# A nanobody interface with the sugar diacid regulator

The target was the sugar diacid regulator from Pseudomonadota, represented by a sequence that may cover only one domain. Its binding site spanned several helices and their adjoining loops.

Target sequence: MRINESSRLRVRIALGNYFIGPGSLVRSYRTARTTMAVGKQRMPGSWAYYYQDLMLPVLLGSLRSGWQADELARPLERLKAMDGNGLLLRTLNAWFLNNVQPTATAKALYIHRNTLEYRLNRISELTGLNLANFDARLLLYVGLQLDED

Starting nanobody (VHH): QVQLVESGGGLVQAGGSLRLSCAASGNIYSIQSMGWYRQTPGSQRELVATIKGAFGDDAGNTNYVDSVKGRFTISGDNAKNTVYLQMSSLKPEDTAVYYCNLVKQGIFYLEPSNYWGQGTQVTVSS

Structure prediction before any mutation:
Amino acid sequence: MRINESSRLRVRIALGNYFIGPGSLVRSYRTARTTMAVGKQRMPGSWAYYYQDLMLPVLLGSLRSGWQADELARPLERLKAMDGNGLLLRTLNAWFLNNVQPTATAKALYIHRNTLEYRLNRISELTGLNLANFDARLLLYVGLQLDED
Amino acid sequence: QVQLVESGGGLVQAGGSLRLSCAASGNIYSIQSMGWYRQTPGSQRELVATIKGAFGDDAGNTNYVDSVKGRFTISGDNAKNTVYLQMSSLKPEDTAVYYCNLVKQGIFYLEPSNYWGQGTQVTVSS
């Protein structure tokens, strides 16, 4: 993943991680390739991607092509079906980005606290998950990471 | 990806009005801001207006370059994922290609990302 930095060419780089043990070379290469793919998808304007900054979606990347991804997507299925303009998904993403803090989330979305409460309740209803439960939040967060194009 | 489609440009007499629209689609779940920029040949793209919270409960937090204050208004329509630039009292100096901009909030220490539309021509004749 090493690219010449001194050119008029537009280039992107991605740095993987170092692994020890059987299969470490293949794992290091695969990690760097996955970091590039995730970085280009999520932050196409950036020219450098670091594994440490993208660790969770990179590590979850092996799940994207299997039945595991389908099961992790299941809680979001009804939510996505009922969320025609992306309002609830935008709210859910902002909620996680603001560390599930309601005041910070409402501020970041430029909405009233009562509007946020209503949307979070709708998300809970449509996903069937109790959003006060950490495991439920983790499940939703992982599903969102796998749902990114 | 994020896709931005501008519309509403055209030819208008000085003193006239136009409304530009920018429909956003794709992965727009982490919007930091949206805005309008304009560019004339041989010049750098310059800011016209920005809005934070375009799709929130209220009018959002808006900002304008001095040369358009009082004449241009930026607003959002959450139901259509669309941002508008209402331009009034147009002057020949407003002639430019207008570009919609969307800035996505970065995650995990990544910098914010910029997305741009194709642009729409606004021509103000005297």

Structures and binding outcomes alike were in silico predictions from a model of the interface, not measurements. Numbering runs sequentially along each chain and follows no antibody scheme. Target residues are labeled as such, and all others belong to the binder.

All three complementarity-determining regions (CDRs) met the target in the starting model. In CDR1, Y29 lay against target L89, R90 and N93. In CDR2, K52 rested on target Y110, while D57 hydrogen-bonded to target Y110, H112 and T115. In CDR3, I107, F108, Y109 and L110 met target L97, Y141, D53 and M43, respectively. Each step was made on, and compared with, the baseline, meaning the best design up to that point.

## CDR3 and the CDR2 contact

Step 1, I107A in CDR3, ranked lower than the baseline. I107 had made a hydrophobic contact with target L97, and the alanine variant could not be placed reliably on the target. In this version of the loop, the larger side chain probably helped to seat CDR3.

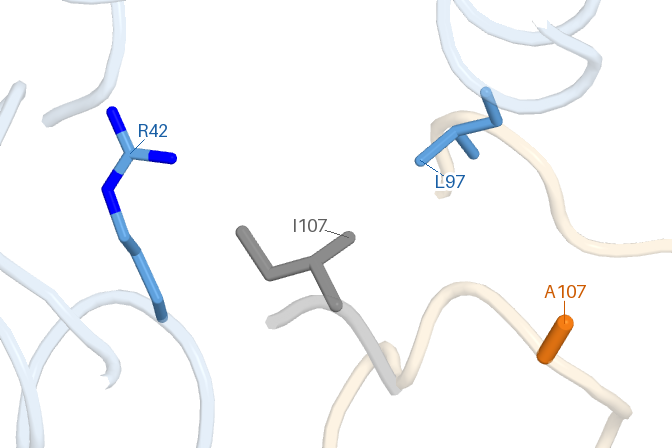
I107A near target R42 and L97, overlaid on the earlier pose, with the old side chain gray, the new one orange and target residues blue. In every panel, a dashed line is a polar contact in that particular model; the text goes by what most predictions agree on, which may be fewer bonds.

Step 2, I28T/D57P/G106F, changed a residue in each CDR and was predicted to bind far worse. I28 had only grazed target R90, and G106 had no steady partner, but D57 had paired its backbone with that of target Y110. Proline lacks both an amide hydrogen and a carboxylate, so it could have disrupted the bonds around D57. With three replacements and no dependable pose, that remained an inference.

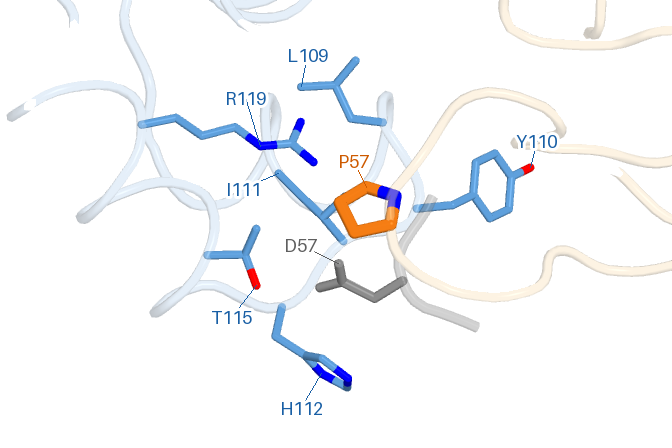
D57P overlaid on the earlier pose, beside target Y110, I111, H112 and T115.

Step 3, G106K in CDR3, was computed to be unfavorable. The glycine had held no lasting contact, and the variant's position was uncertain, so contacts did not explain the result.

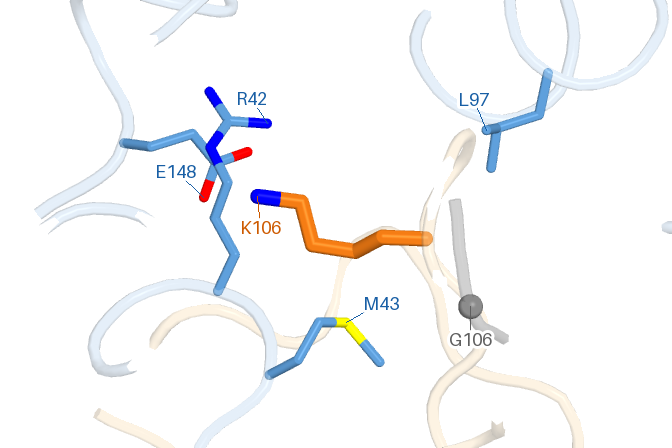
G106K overlaid on the earlier pose, near target R42, M43, L97 and E148.

In step 4, the CDR2 replacement G56S ranked lower. G56 had brushed target L109, Y110 and I111, and the serine variant gave no reliable complex. Glycine permits backbone angles that other residues adopt poorly, which may have mattered directly beside D57.

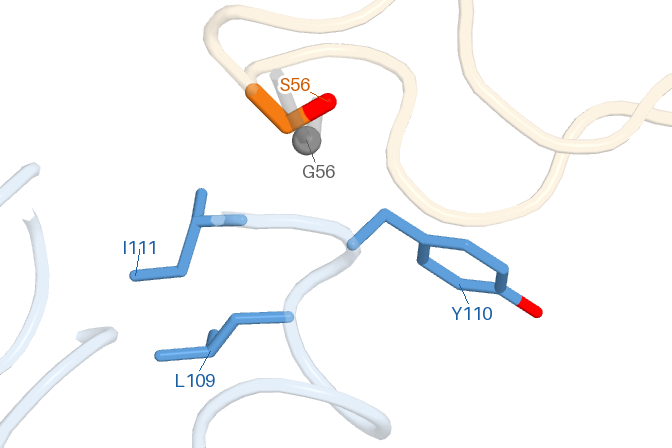
G56S beside target L109, Y110 and I111.

Step 5, G53W/K104D/Y109H, was predicted to be highly damaging. It put a bulky indole where CDR2 had skimmed target L109 and Y110, reversed a CDR3 charge with no steady partner, and changed the ring that had rested on target D53. The binder could not be positioned with confidence, and these effects could not be separated.

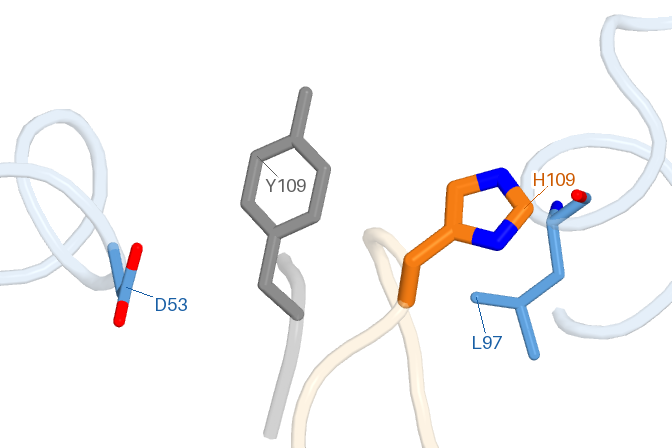
Y109H overlaid on the earlier pose, near target D53 and L97.

G53N/Q105I/P112A, in step 6, ranked far lower. G53 had lightly touched target L109 and Y110. In CDR3, Q105 had just reached target L97, and P112 had no persistent contact. No trustworthy pose emerged. Replacing a glycine and a proline may have altered loop shape, but the sparse contacts did not establish a cause.

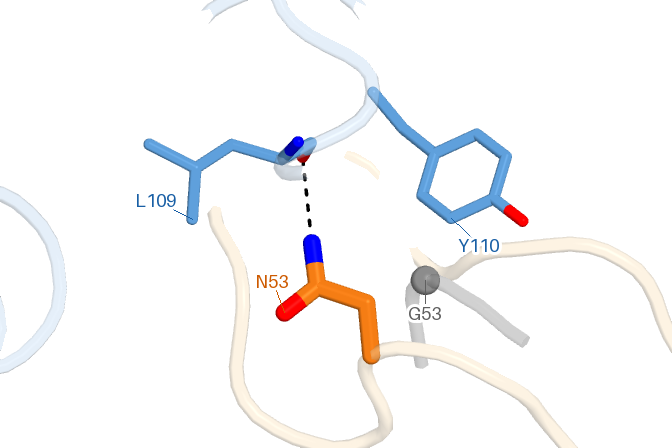
G53N beside target L109 and Y110.

## The tip of CDR3

Step 7, Y109T, was predicted to be tolerated, ranking about level with the baseline. The tyrosine had lain against target D53, whereas the threonine met target R42, and I107 gained a contact with target N93. An aromatic ring therefore seemed dispensable at position 109. The replacement was not carried forward from this step.

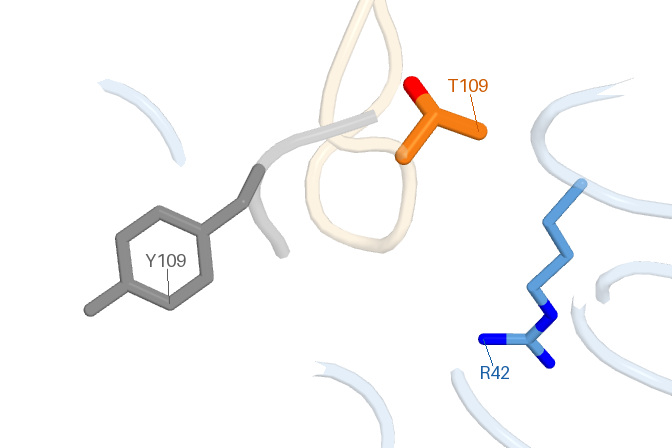
Y109T beside target R42, with the old binder overlaid on the new pose.

Step 8, N27Y/F108Y/Y115W, was computed to be strongly unfavorable. N27 in CDR1 had grazed target E148, F108 had packed against target Y141, and Y115, late in CDR3, had no steady partner. Every replacement added bulk, so crowding was possible, but there was no reliable pose to confirm it. The starting design remained the baseline.

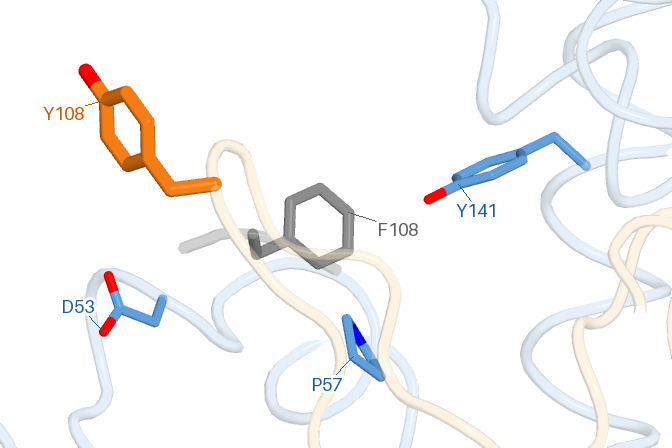
F108Y overlaid on the earlier pose, near target D53, P57 and Y141.

In step 9, I107A/F108G/L110P ranked higher and became the baseline. The side-chain contacts of I107 with target L97 and F108 with target Y141 gave way to backbone hydrogen bonds, from A107 to target N93 and Q145 and from G108 to target R42. A107 also lay against target F96, and P110 kept the contact with target M43. Elsewhere, Y29 gained target L144 and E148 as partners, while D57 and framework N78 lost hydrogen bonds.

Smaller side chains apparently let the main chain approach the target's polar groups, perhaps with proline steadying the loop. Since I107A alone had ranked lower, the gain depended on one or both of its companions.

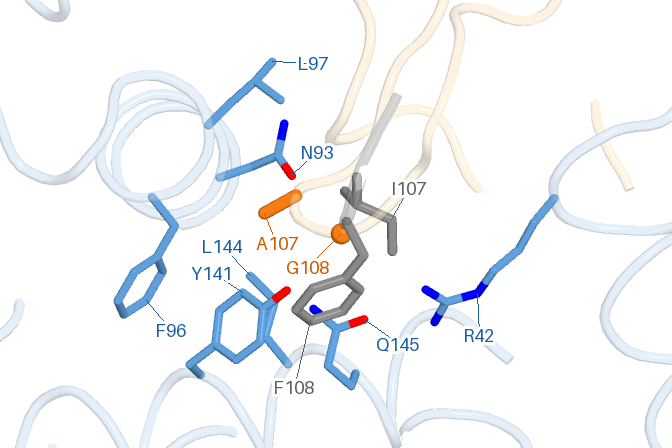
I107A and F108G among target R42, N93, F96, L97, Y141 and Q145, with the old binder overlaid on the new pose.

Step 10, the reversion G108F, was predicted to bind far worse. G108 had bonded through its backbone to target R42, and with the ring restored the binder had no well-defined placement. This single replacement showed that the remodeled loop strongly preferred glycine to phenylalanine, probably for its small size or backbone freedom. G108 was kept.

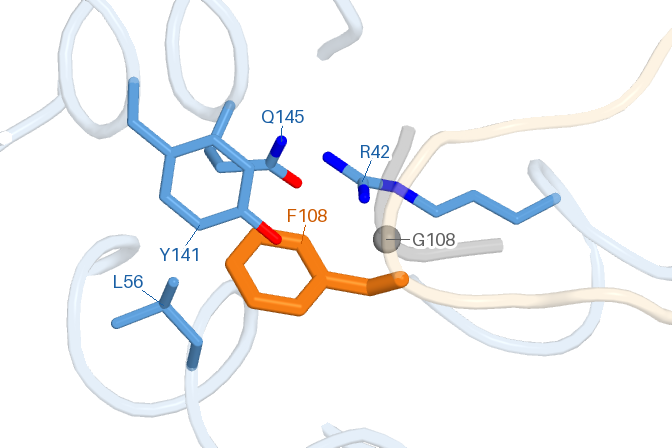
G108F near target R42, L56, Y141 and Q145.

## The flanks of CDR3 and the edge of CDR2

Step 11 applied G106K to the current baseline, where it was predicted to be advantageous and was adopted. Glycine had only brushed target N93, L97 and E148, whereas lysine hydrogen-bonded to the backbone of target D147. N27 gained a hydrogen bond and K104 a salt bridge to target D149, although Y29 and Y109 lost contact with target E148.

A long, positive side chain plausibly suited this acidic end of the target. The same replacement had been unfavorable in step 3, so its value depended on the surrounding loop.

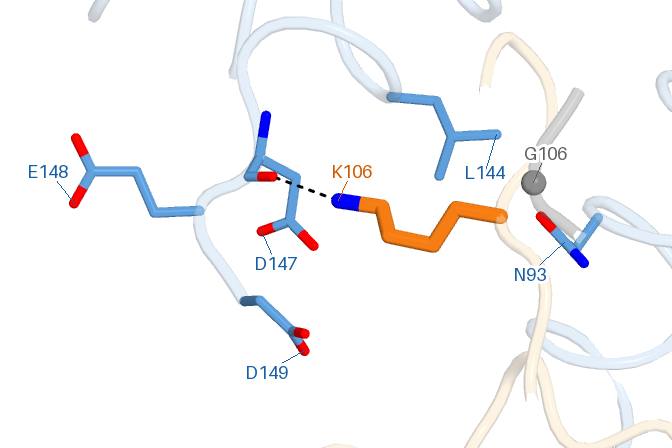
G106K near target N93, L144, D147, E148 and D149.

Step 12, I28T/K104N/Y109T, was predicted to bind better, and all three replacements were carried forward. T28 came just within reach of target R90, and N104 gave up the salt bridge to target D149. Y109 had hydrogen-bonded to target Q41, whereas T109 bonded to target R42 and lay against target R42 and M43. K106 also settled against target R42 despite their like charges, while G108 lost its bond to that arginine.

The short hydroxyl side chain at 109 may have fitted this surface well, but no replacement was isolated. The salt bridge was evidently not essential.

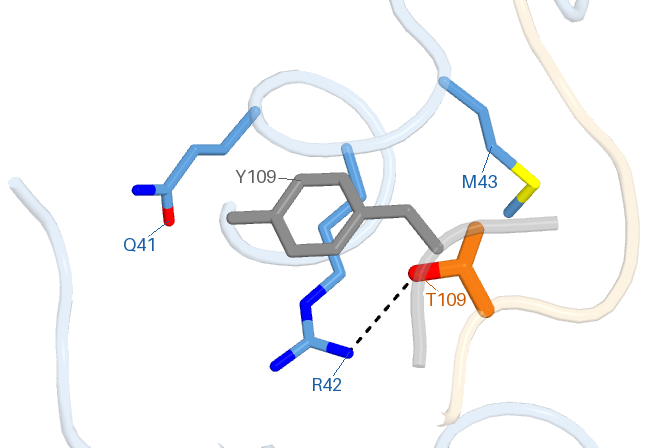
Y109T beside target Q41, R42 and M43.

With G53D/G56P/T109A, step 13 ranked far lower. In CDR2, D53 skimmed target A108, L109 and Y110 as glycine had, and position 56 had no steady partner before or after. A109 lost the threonine's contacts with target R42 and M43, and K106 no longer packed against target R42. These losses offered one explanation, although replacing two glycines could also have strained CDR2.

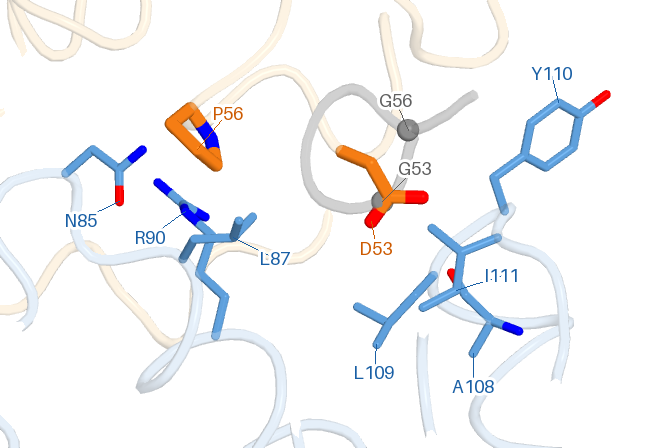
G53D and G56P near target N85, R90, A108, L109 and Y110.

Step 14, G53D/A107V/T109V, was computed to be highly unfavorable. This was despite a new salt bridge from D53 to target R90. V107 reached target Y141 and L144 but lost the contact with target L97 and the backbone bond to target Q145. V109 kept threonine's packing but, lacking a hydroxyl, lost the hydrogen bond to target R42. K106 also lost its packing against target R42 and L144. Added hydrophobic contact may have been a poor exchange for hydrogen bonds, though G53D could have contributed. The baseline stayed that of step 12.

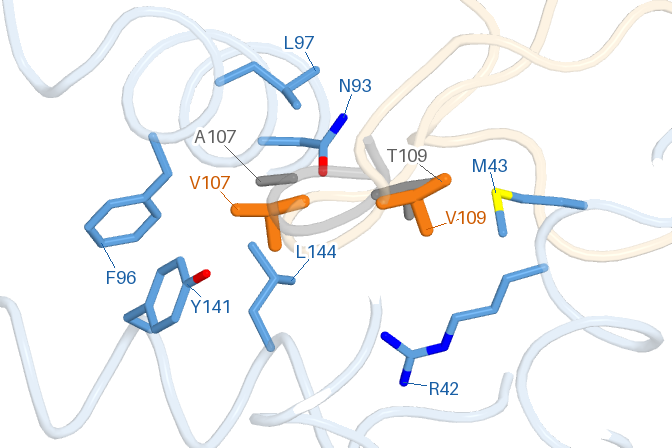
A107V and T109V among target R42, M43, N93, F96, Y141 and L144.

## CDR1 and its neighboring loops

In step 15, I31L in CDR1 was computed to be favorable and entered the baseline. Isoleucine had scarcely reached target R90, whereas leucine packed against it. Leucine branches farther from the backbone, which probably helped it meet the arginine's aliphatic stem. Y29 gained a backbone bond to target N93, Q32 met target L109, and D57 met target I111. In exchange, Y29 and N78 lost contacts with target R90, as did framework N61 with target Y110.

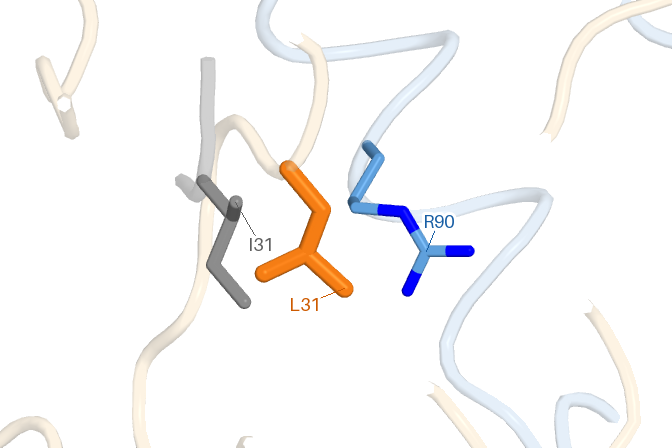
I31L beside target R90.

Step 16, G26T/Y29H/G108V, was predicted to be severely damaging. G26 had only grazed target D149, but Y29 had rested on target L89, N93 and L144 and hydrogen-bonded to target D147. G108 had sat close to target R42, Y141 and Q145. The variant yielded no dependable pose. Histidine may have lacked tyrosine's reach, and valine may have crowded position 108, consistent with step 10.

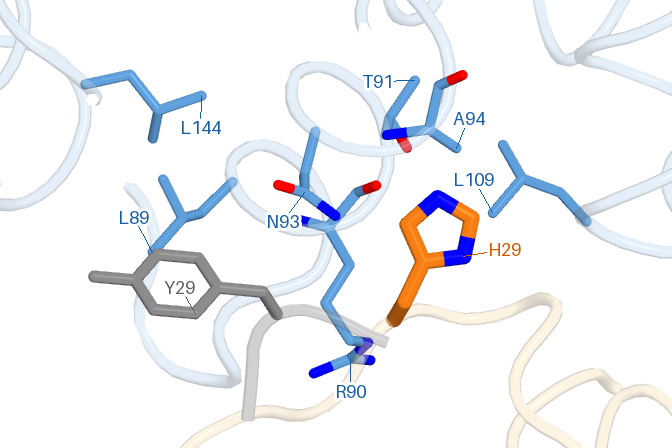
Y29H overlaid on the earlier pose, among target L89, R90, N93 and L144.

D58N in CDR2, step 17, was predicted to be neutral and was not adopted. D58 had lightly touched target Y110 and H112, and N58 brushed only target Y110. Framework N81 gained a hydrogen bond to target R90, while D57 lost its packing against target T115. The charge at this peripheral position seemed to matter little.

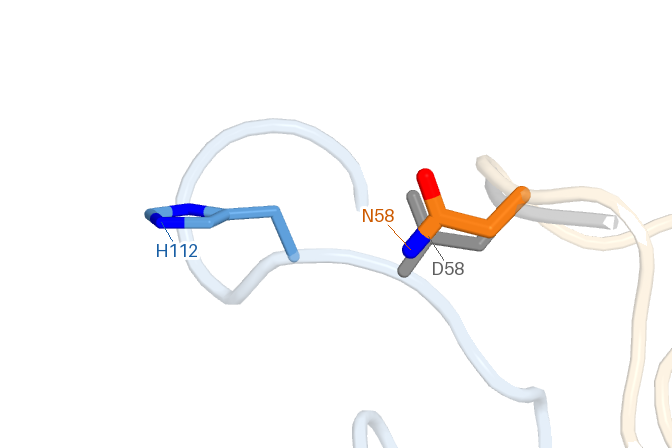
D58N near target H112.

## The whole interface

The best design was that of step 15, carrying I28T/I31L/K104N/G106K/I107A/F108G/Y109T/L110P. It ranked far higher than the starting nanobody, and its interface was predicted with confidence.

Final sequence: QVQLVESGGGLVQAGGSLRLSCAASGNTYSLQSMGWYRQTPGSQRELVATIKGAFGDDAGNTNYVDSVKGRFTISGDNAKNTVYLQMSSLKPEDTAVYYCNLVNQKAGTPEPSNYWGQGTQVTVSS

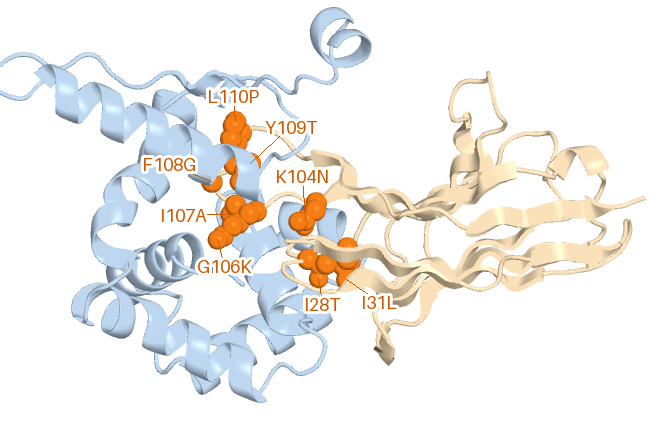
The final complex, with the target pale blue, the binder pale orange and side chains that differ from the start shown as orange spheres.

The predictions favored a compact CDR3 tip that offered its backbone to the target. That meant alanine at 107, bonded to target N93 and Q145 beside target F96 and L97, with glycine at 108 and proline at 110 against target M43. With this tip in place, they favored lysine at 106, reaching the backbone of target L144 and D147. Threonine at 109 supplied a hydrogen bond to target R42, although a benefit of its own was not isolated.

In CDR1, the favored design kept tyrosine at 29, spanning target L89, N93, L144 and D147, and placed leucine at 31 against target R90. In CDR2, it kept K52 against target Y110 and aspartate at 57, hydrogen-bonded to target Y110, H112 and T115.

The predictions argued against bulk at 108 in the remodeled loop and against replacing G56. Less directly, because the evidence came from combined replacements, they discouraged changing Y29, G53 or D57, enlarging A107, or removing the hydroxyl at 109. They favored treating CDR3 as a unit, since replacements that ranked lower alone in the starting loop belonged to the best design once their neighbors had changed.